Client: My target is the lysozyme inhibitor LprI N-terminal domain-containing protein from Burkholderia ambifaria. Its largely helical site mixes exposed leucines and a tryptophan with charged side chains. How can a nanobody cover the greasy patches while satisfying the charges?

The target is MAALVFIIFNHWQVFAASISDDAFERCLARTQKDRLSCESDCGLILQGCYEEGISEATEKSDVLQSKIASKSGGACSTLASVYIEDAKVMERDISRRAALLPGWVASELSLNFARQRLSNLRAIEKSCRQLK

The starting nanobody is QVQLVESGGGLVQAGGSLRLSCAASGSTSNILLMGWYRQAPGKQRELVAVILRSGKTFYADSVEGRSTISSDNAKNTVYLQLSSLKPEDTAVYYCNAEVPSPRLPFSVEFYWGQGTQVTVSS

Consultant: Every structure and binding effect here, however plausible, is computed rather than measured. Numbering is sequential along each chain, with no antibody scheme. Each candidate mutates the nanobody and is compared with the parent sequence, the best design so far.

Client: Rate S54N in CDR2: helps, hurts, or neutral?

Consultant: Neutral, by prediction. The pose shifts, but asparagine hydrogen-bonds to target E25 as serine does, so either small polar residue seems adequate. The parent keeps S54.

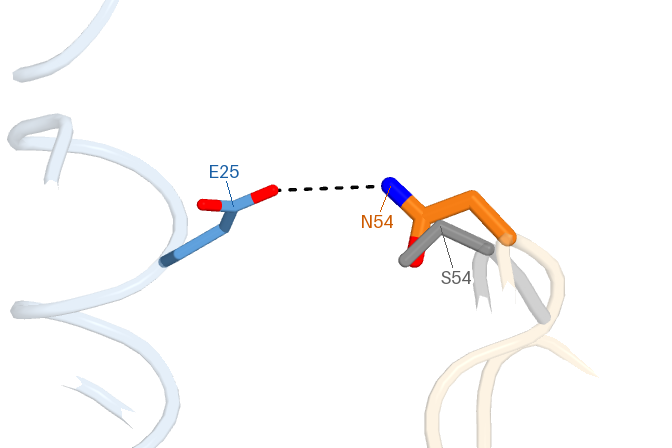
S54N beside target E25, with the old side chain gray, the new one orange and target residues blue. Only one of the repeated predictions is pictured each time, with dashes for its possible hydrogen bonds; only those that persist from model to model count as bonds in the text.

Client: Is the interaction likely to be reinforced by L32N, F58L and F110M together?

Consultant: No, likely badly undermined, with no reliable pose. In the parent, CDR1's L32 rests on target L46, CDR2's F58 on target E25 and A29, and CDR3's F110 on target R35 and L36. Thinning that nonpolar cover may be costly, but no mutation is isolated.

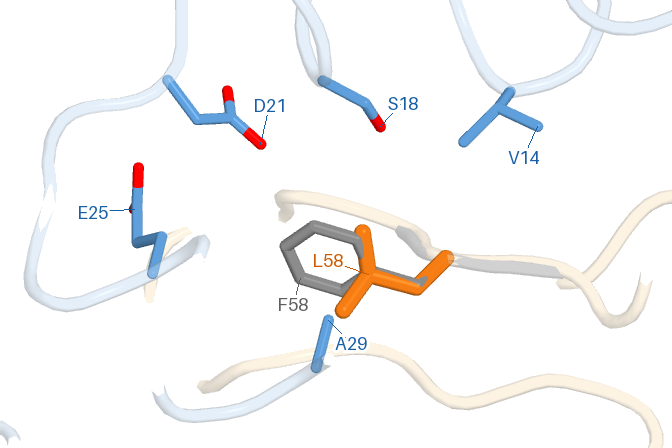
F58L, laid onto the parent's pose, near target D21, E25 and A29.

Client: If you tried L52I, F58W, N96E and E98P, what would you anticipate?

Consultant: A steep predicted decline, without a dependable pose. The first two reshape CDR2's contacts with target E25, L28 and A29. In CDR3, N96 is peripheral, but proline cannot keep E98's salt bridge to target R35. Any of them could contribute.

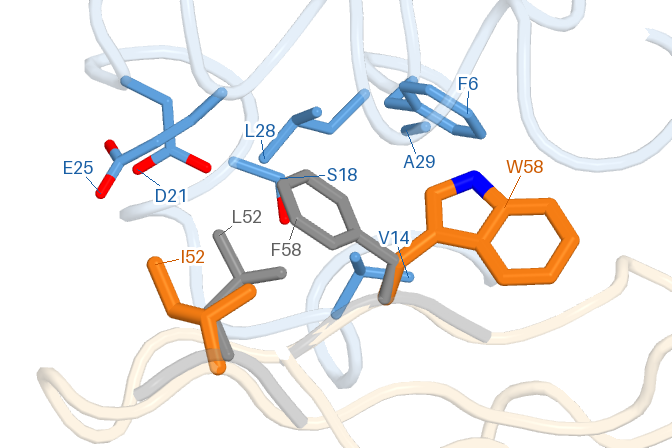
F58W and L52I, laid onto the parent's pose, near target E25, L28 and A29.

Client: Would L33F, L52K and P105L hurt how this binder sticks?

Consultant: Yes, they're predicted to hurt badly, leaving the pose uncertain. Binder L33 and P105 only graze the target, whereas L52 lies against target E25 and L28. Lysine's charge may suit that leucine poorly, though the blame is unresolved.

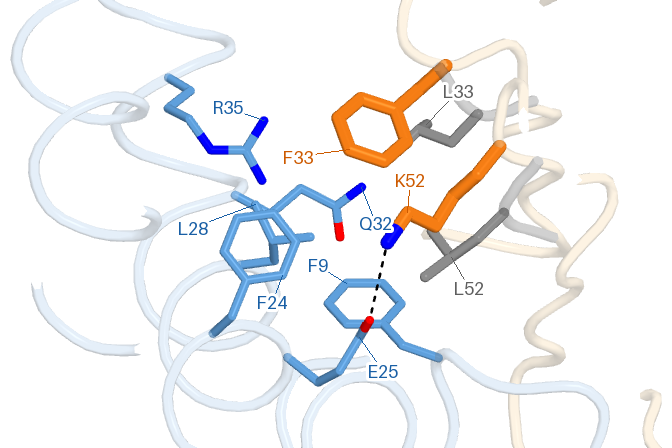
L52K and L33F near target E25, L28, Q32 and R35.

Client: How do you rate L32R, S101Q and S107V?

Consultant: They hurt greatly in the prediction, and no convincing pose emerges. Arginine puts charge where leucine meets target L46. In CDR3, S101 grows and S107, which has a backbone hydrogen bond to target W104, becomes branched. Their effects are inseparable here.

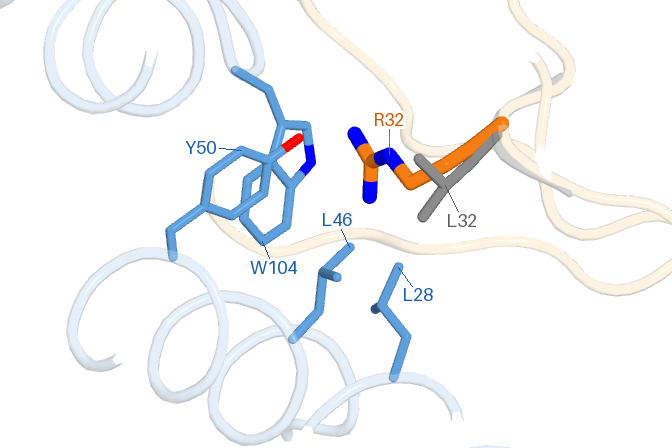
L32R, laid onto the parent's pose, near target L28, L46, Y50 and W104.

Client: Is binding likely to be reinforced by S101F alone?

Consultant: No, likely severely undermined, with no trustworthy pose. Serine only brushes target G103 and W104, so lost contacts don't explain it. Perhaps a large ring crowds or reshapes CDR3.

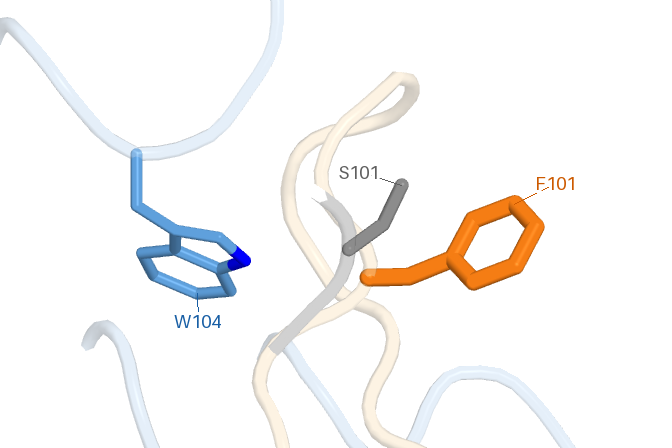
S101F beside target W104.

Client: What would you anticipate from F110D?

Consultant: A large predicted decline, with no settled pose. Phenylalanine covers target R35 and L36. Aspartate could in principle pair with the arginine, but probably cannot replace nonpolar contact with the leucine.

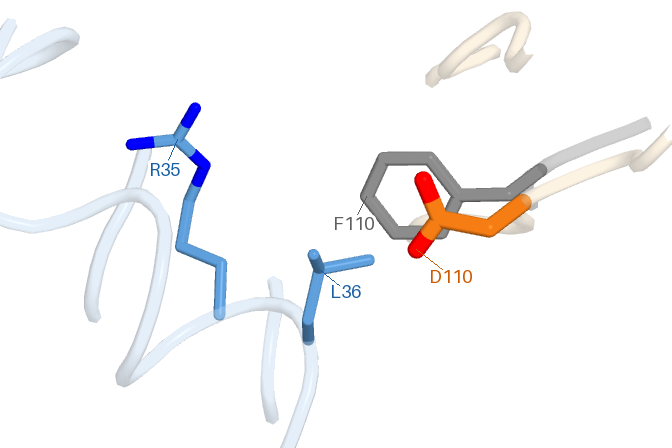
F110D beside target R35 and L36.

Client: Would E98K hurt?

Consultant: Yes, it's predicted to hurt badly, and the binder finds no credible placement. Glutamate forms a salt bridge with target R35, so lysine presumably turns attraction into repulsion.

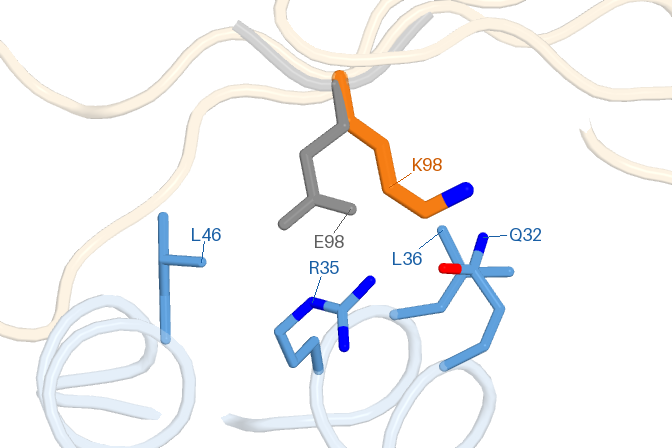
E98K, laid onto the parent's pose, near target Q32, R35 and L36.

Client: Rate F58T, P105Y and V108H together.

Consultant: They hurt heavily, by prediction, with the pose unresolved. Threonine removes the ring over target A29, tyrosine adds bulk near target G103, and histidine brings polarity where CDR3's valine meets target C42, G43 and L46. None can be singled out.

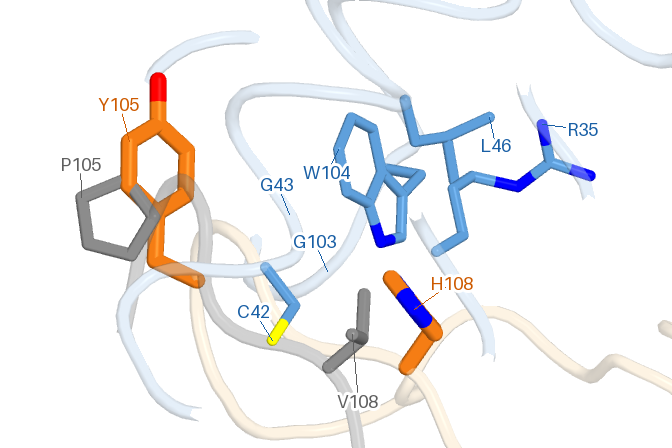
V108H and P105Y near target C42, G43, L46, G103 and W104.

Client: Is the interaction likely to be reinforced by Y59H in CDR2?

Consultant: No, likely left as is. Neither residue touches the target consistently, although the pose shifts and binder F58 leaves target E25. The starting sequence remains the parent.

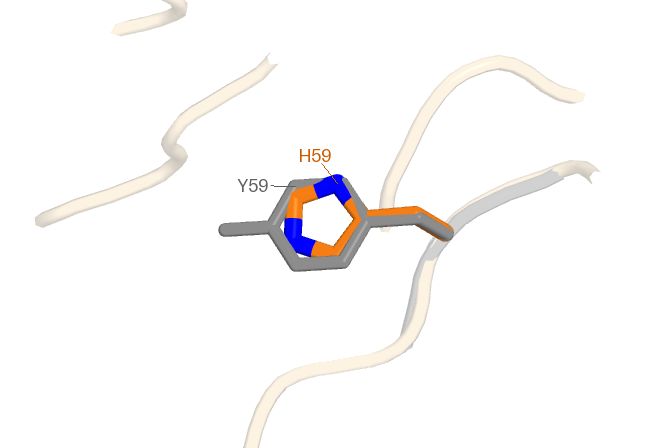
Y59H, with the old binder laid onto the new pose and no target residue close enough to draw.

Client: If you tried P105R, what would you anticipate?

Consultant: A predicted improvement. Proline only skims target G103, while arginine hydrogen-bonds to the backbone of target A99 and lies against target P102. Its reach and hydrogen-bond donors plausibly suit this helix-to-loop edge. As the pose shifts, binder F58 trades target E25 for L28 and Q32, and binder F106 gains target W104. This becomes the parent sequence.

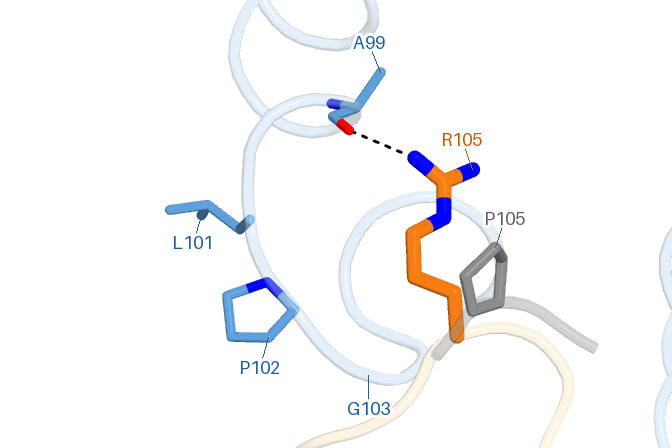
P105R beside target A99, L101, P102 and G103.

Client: Would R53Y, E98T and R103K hurt?

Consultant: Yes, they're predicted to hurt greatly. CDR2's R53 gives up a salt bridge with target E108, and position 98 loses its own with target R35. Tyrosine reaches target F24 and R115, and K103 bonds backbone to backbone with target G103, but binder R105 loses target A99. The broken charge pairs are plausible, unproven causes.

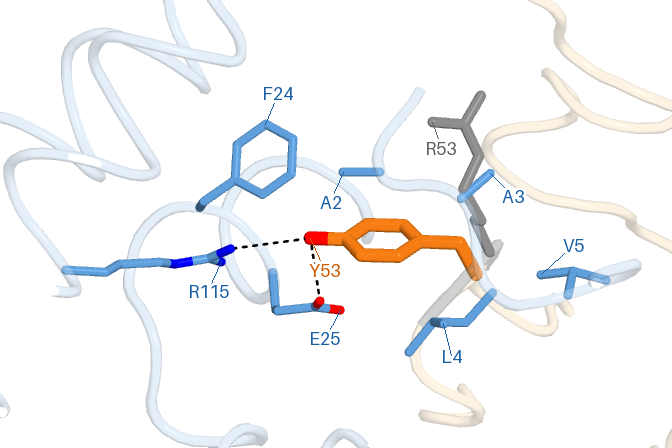
R53Y near target F24, E25 and R115.

Client: Rate V108S.

Consultant: It hurts, by prediction. Valine sits against target L46, which serine scarcely reaches, suggesting a need for nonpolar bulk. In the shifted pose, binder F58 also loses target L28 and Q32, though binder K56 gains a salt bridge to target E25.

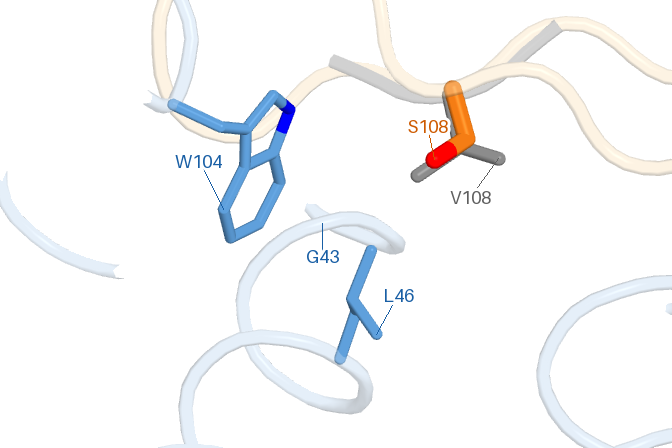
V108S beside target G43, L46 and W104.

Client: Is binding likely to be reinforced by F58Y, N96T, S107G and V108L?

Consultant: Yes, likely reinforced. Y58 gives up target L28 and Q32 but keeps A29 and hydrogen-bonds to D21. L108 extends beyond target L46 to R35, C42 and G43. G107 retains the backbone bond to target W104, and T96 stays peripheral. The added hydroxyl and larger aliphatic group may both help, but credit belongs to the set, and all four enter the parent sequence.

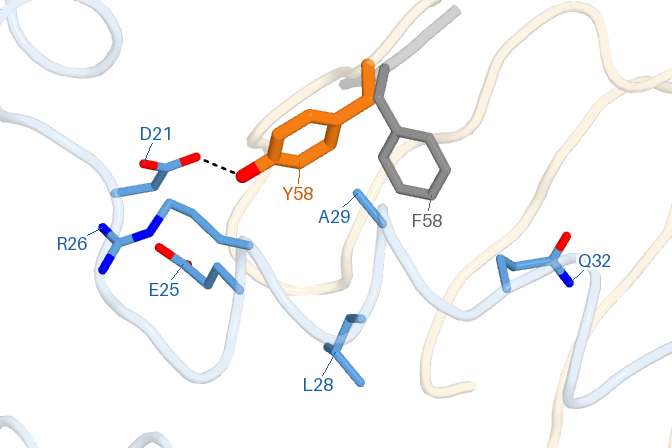
F58Y near target D21, E25, L28, A29 and Q32.

Client: What would you anticipate from P100L, L104I and F110L, all in CDR3?

Consultant: An improvement, as modelled. L100 still meets target W104, I104 remains marginal, and L110 keeps target L36 while releasing R35. Binder Y58 gains a hydrogen bond to target E25's backbone, but some packing elsewhere disappears, so the contacts don't clearly explain the gain. All three join the parent sequence.

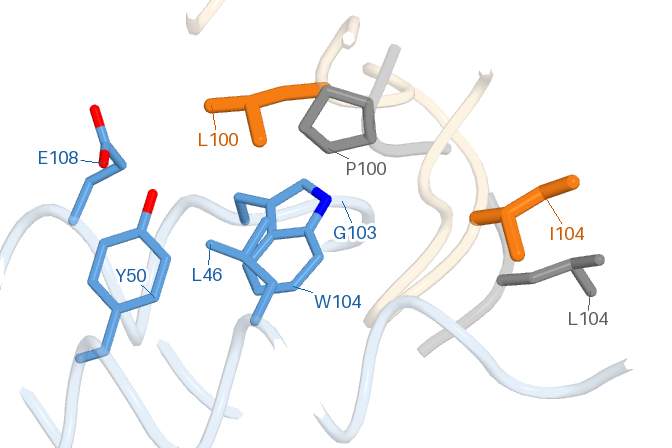
P100L and L104I near target L46, Y50, G103 and W104.

Client: Would F106L hurt?

Consultant: No, likely no real effect. Leucine loses target L44, keeps Q47 and W104, and adds a backbone hydrogen bond with target G103. An aromatic ring seems optional here, though the parent keeps F106.

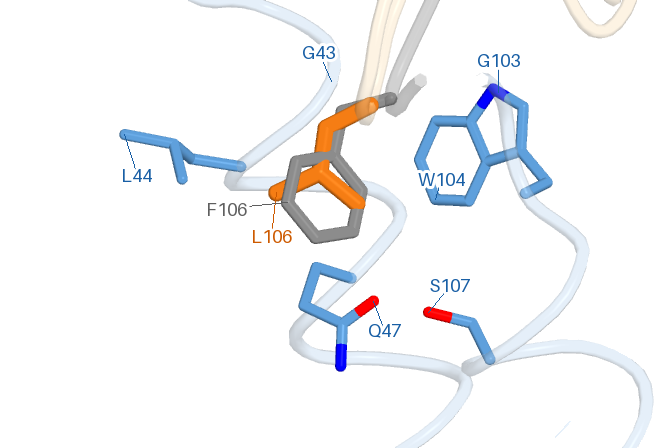
F106L near target L44, Q47, G103 and W104.

Client: Rate L33D in CDR1.

Consultant: It hurts, by prediction. Leucine hardly meets target Q32 and R35, whereas aspartate forms a salt bridge with R35. However, binder E98 and framework Y37 both lose their hydrogen bonds to target Q32. The new pair apparently doesn't repay that disruption.

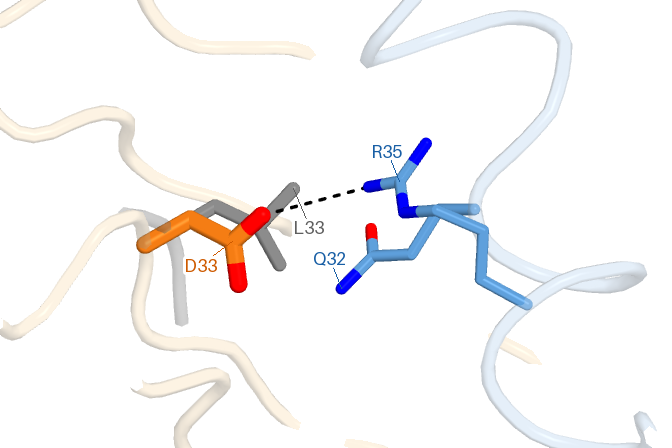
L33D beside target Q32 and R35.

Client: Is the interaction likely to be reinforced by L33Y?

Consultant: No, likely strongly undermined. Tyrosine contacts and hydrogen-bonds to target Q32, but binder E98 loses its bond there, Y58 loses target E25's backbone, and L108 loses target R35. As with aspartate, a direct gain seems to come at other residues' expense.

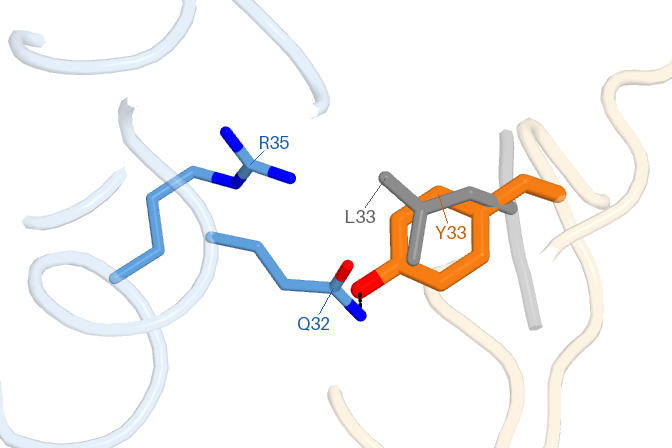
L33Y beside target Q32 and R35.

Client: Which design comes out best overall?

Consultant: The one carrying F58Y, N96T, P100L, L104I, P105R, S107G, V108L and F110L. It is predicted to bind far better than the start, with a confidently modelled interface.

Its sequence is QVQLVESGGGLVQAGGSLRLSCAASGSTSNILLMGWYRQAPGKQRELVAVILRSGKTYYADSVEGRSTISSDNAKNTVYLQLSSLKPEDTAVYYCTAEVLSPRIRFGLELYWGQGTQVTVSS

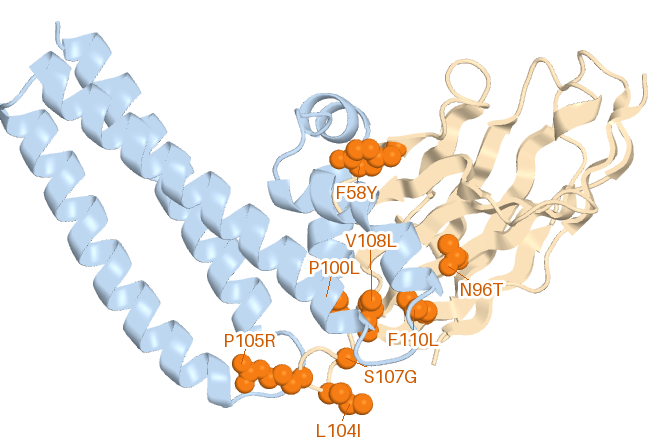
The final complex, target pale blue and binder pale orange, with side chains that differ from the start as orange spheres.

Client: So what does this target want from a binder?

Consultant: The predictions favor nonpolar side chains at binder 108 and 110, against target L46 and L36, and phenylalanine or leucine at 106, beside target W104. Binder L32, L52, L100 and W112 complete that cover, though none is tested alone.

Around it, they favor glutamate at 98 for target R35 and Q32, arginine at 105 for target A99's backbone, and serine or asparagine at 54 for target E25. The best design also pairs its R53 with target E108, Y58 with target D21, and Y37 with target Q32.

They disfavor a positive charge at 98, an acid at 110, serine at 108 and a bulky ring at 101. At 33 they favor keeping leucine, since a new polar contact there appears to cost more than it brings.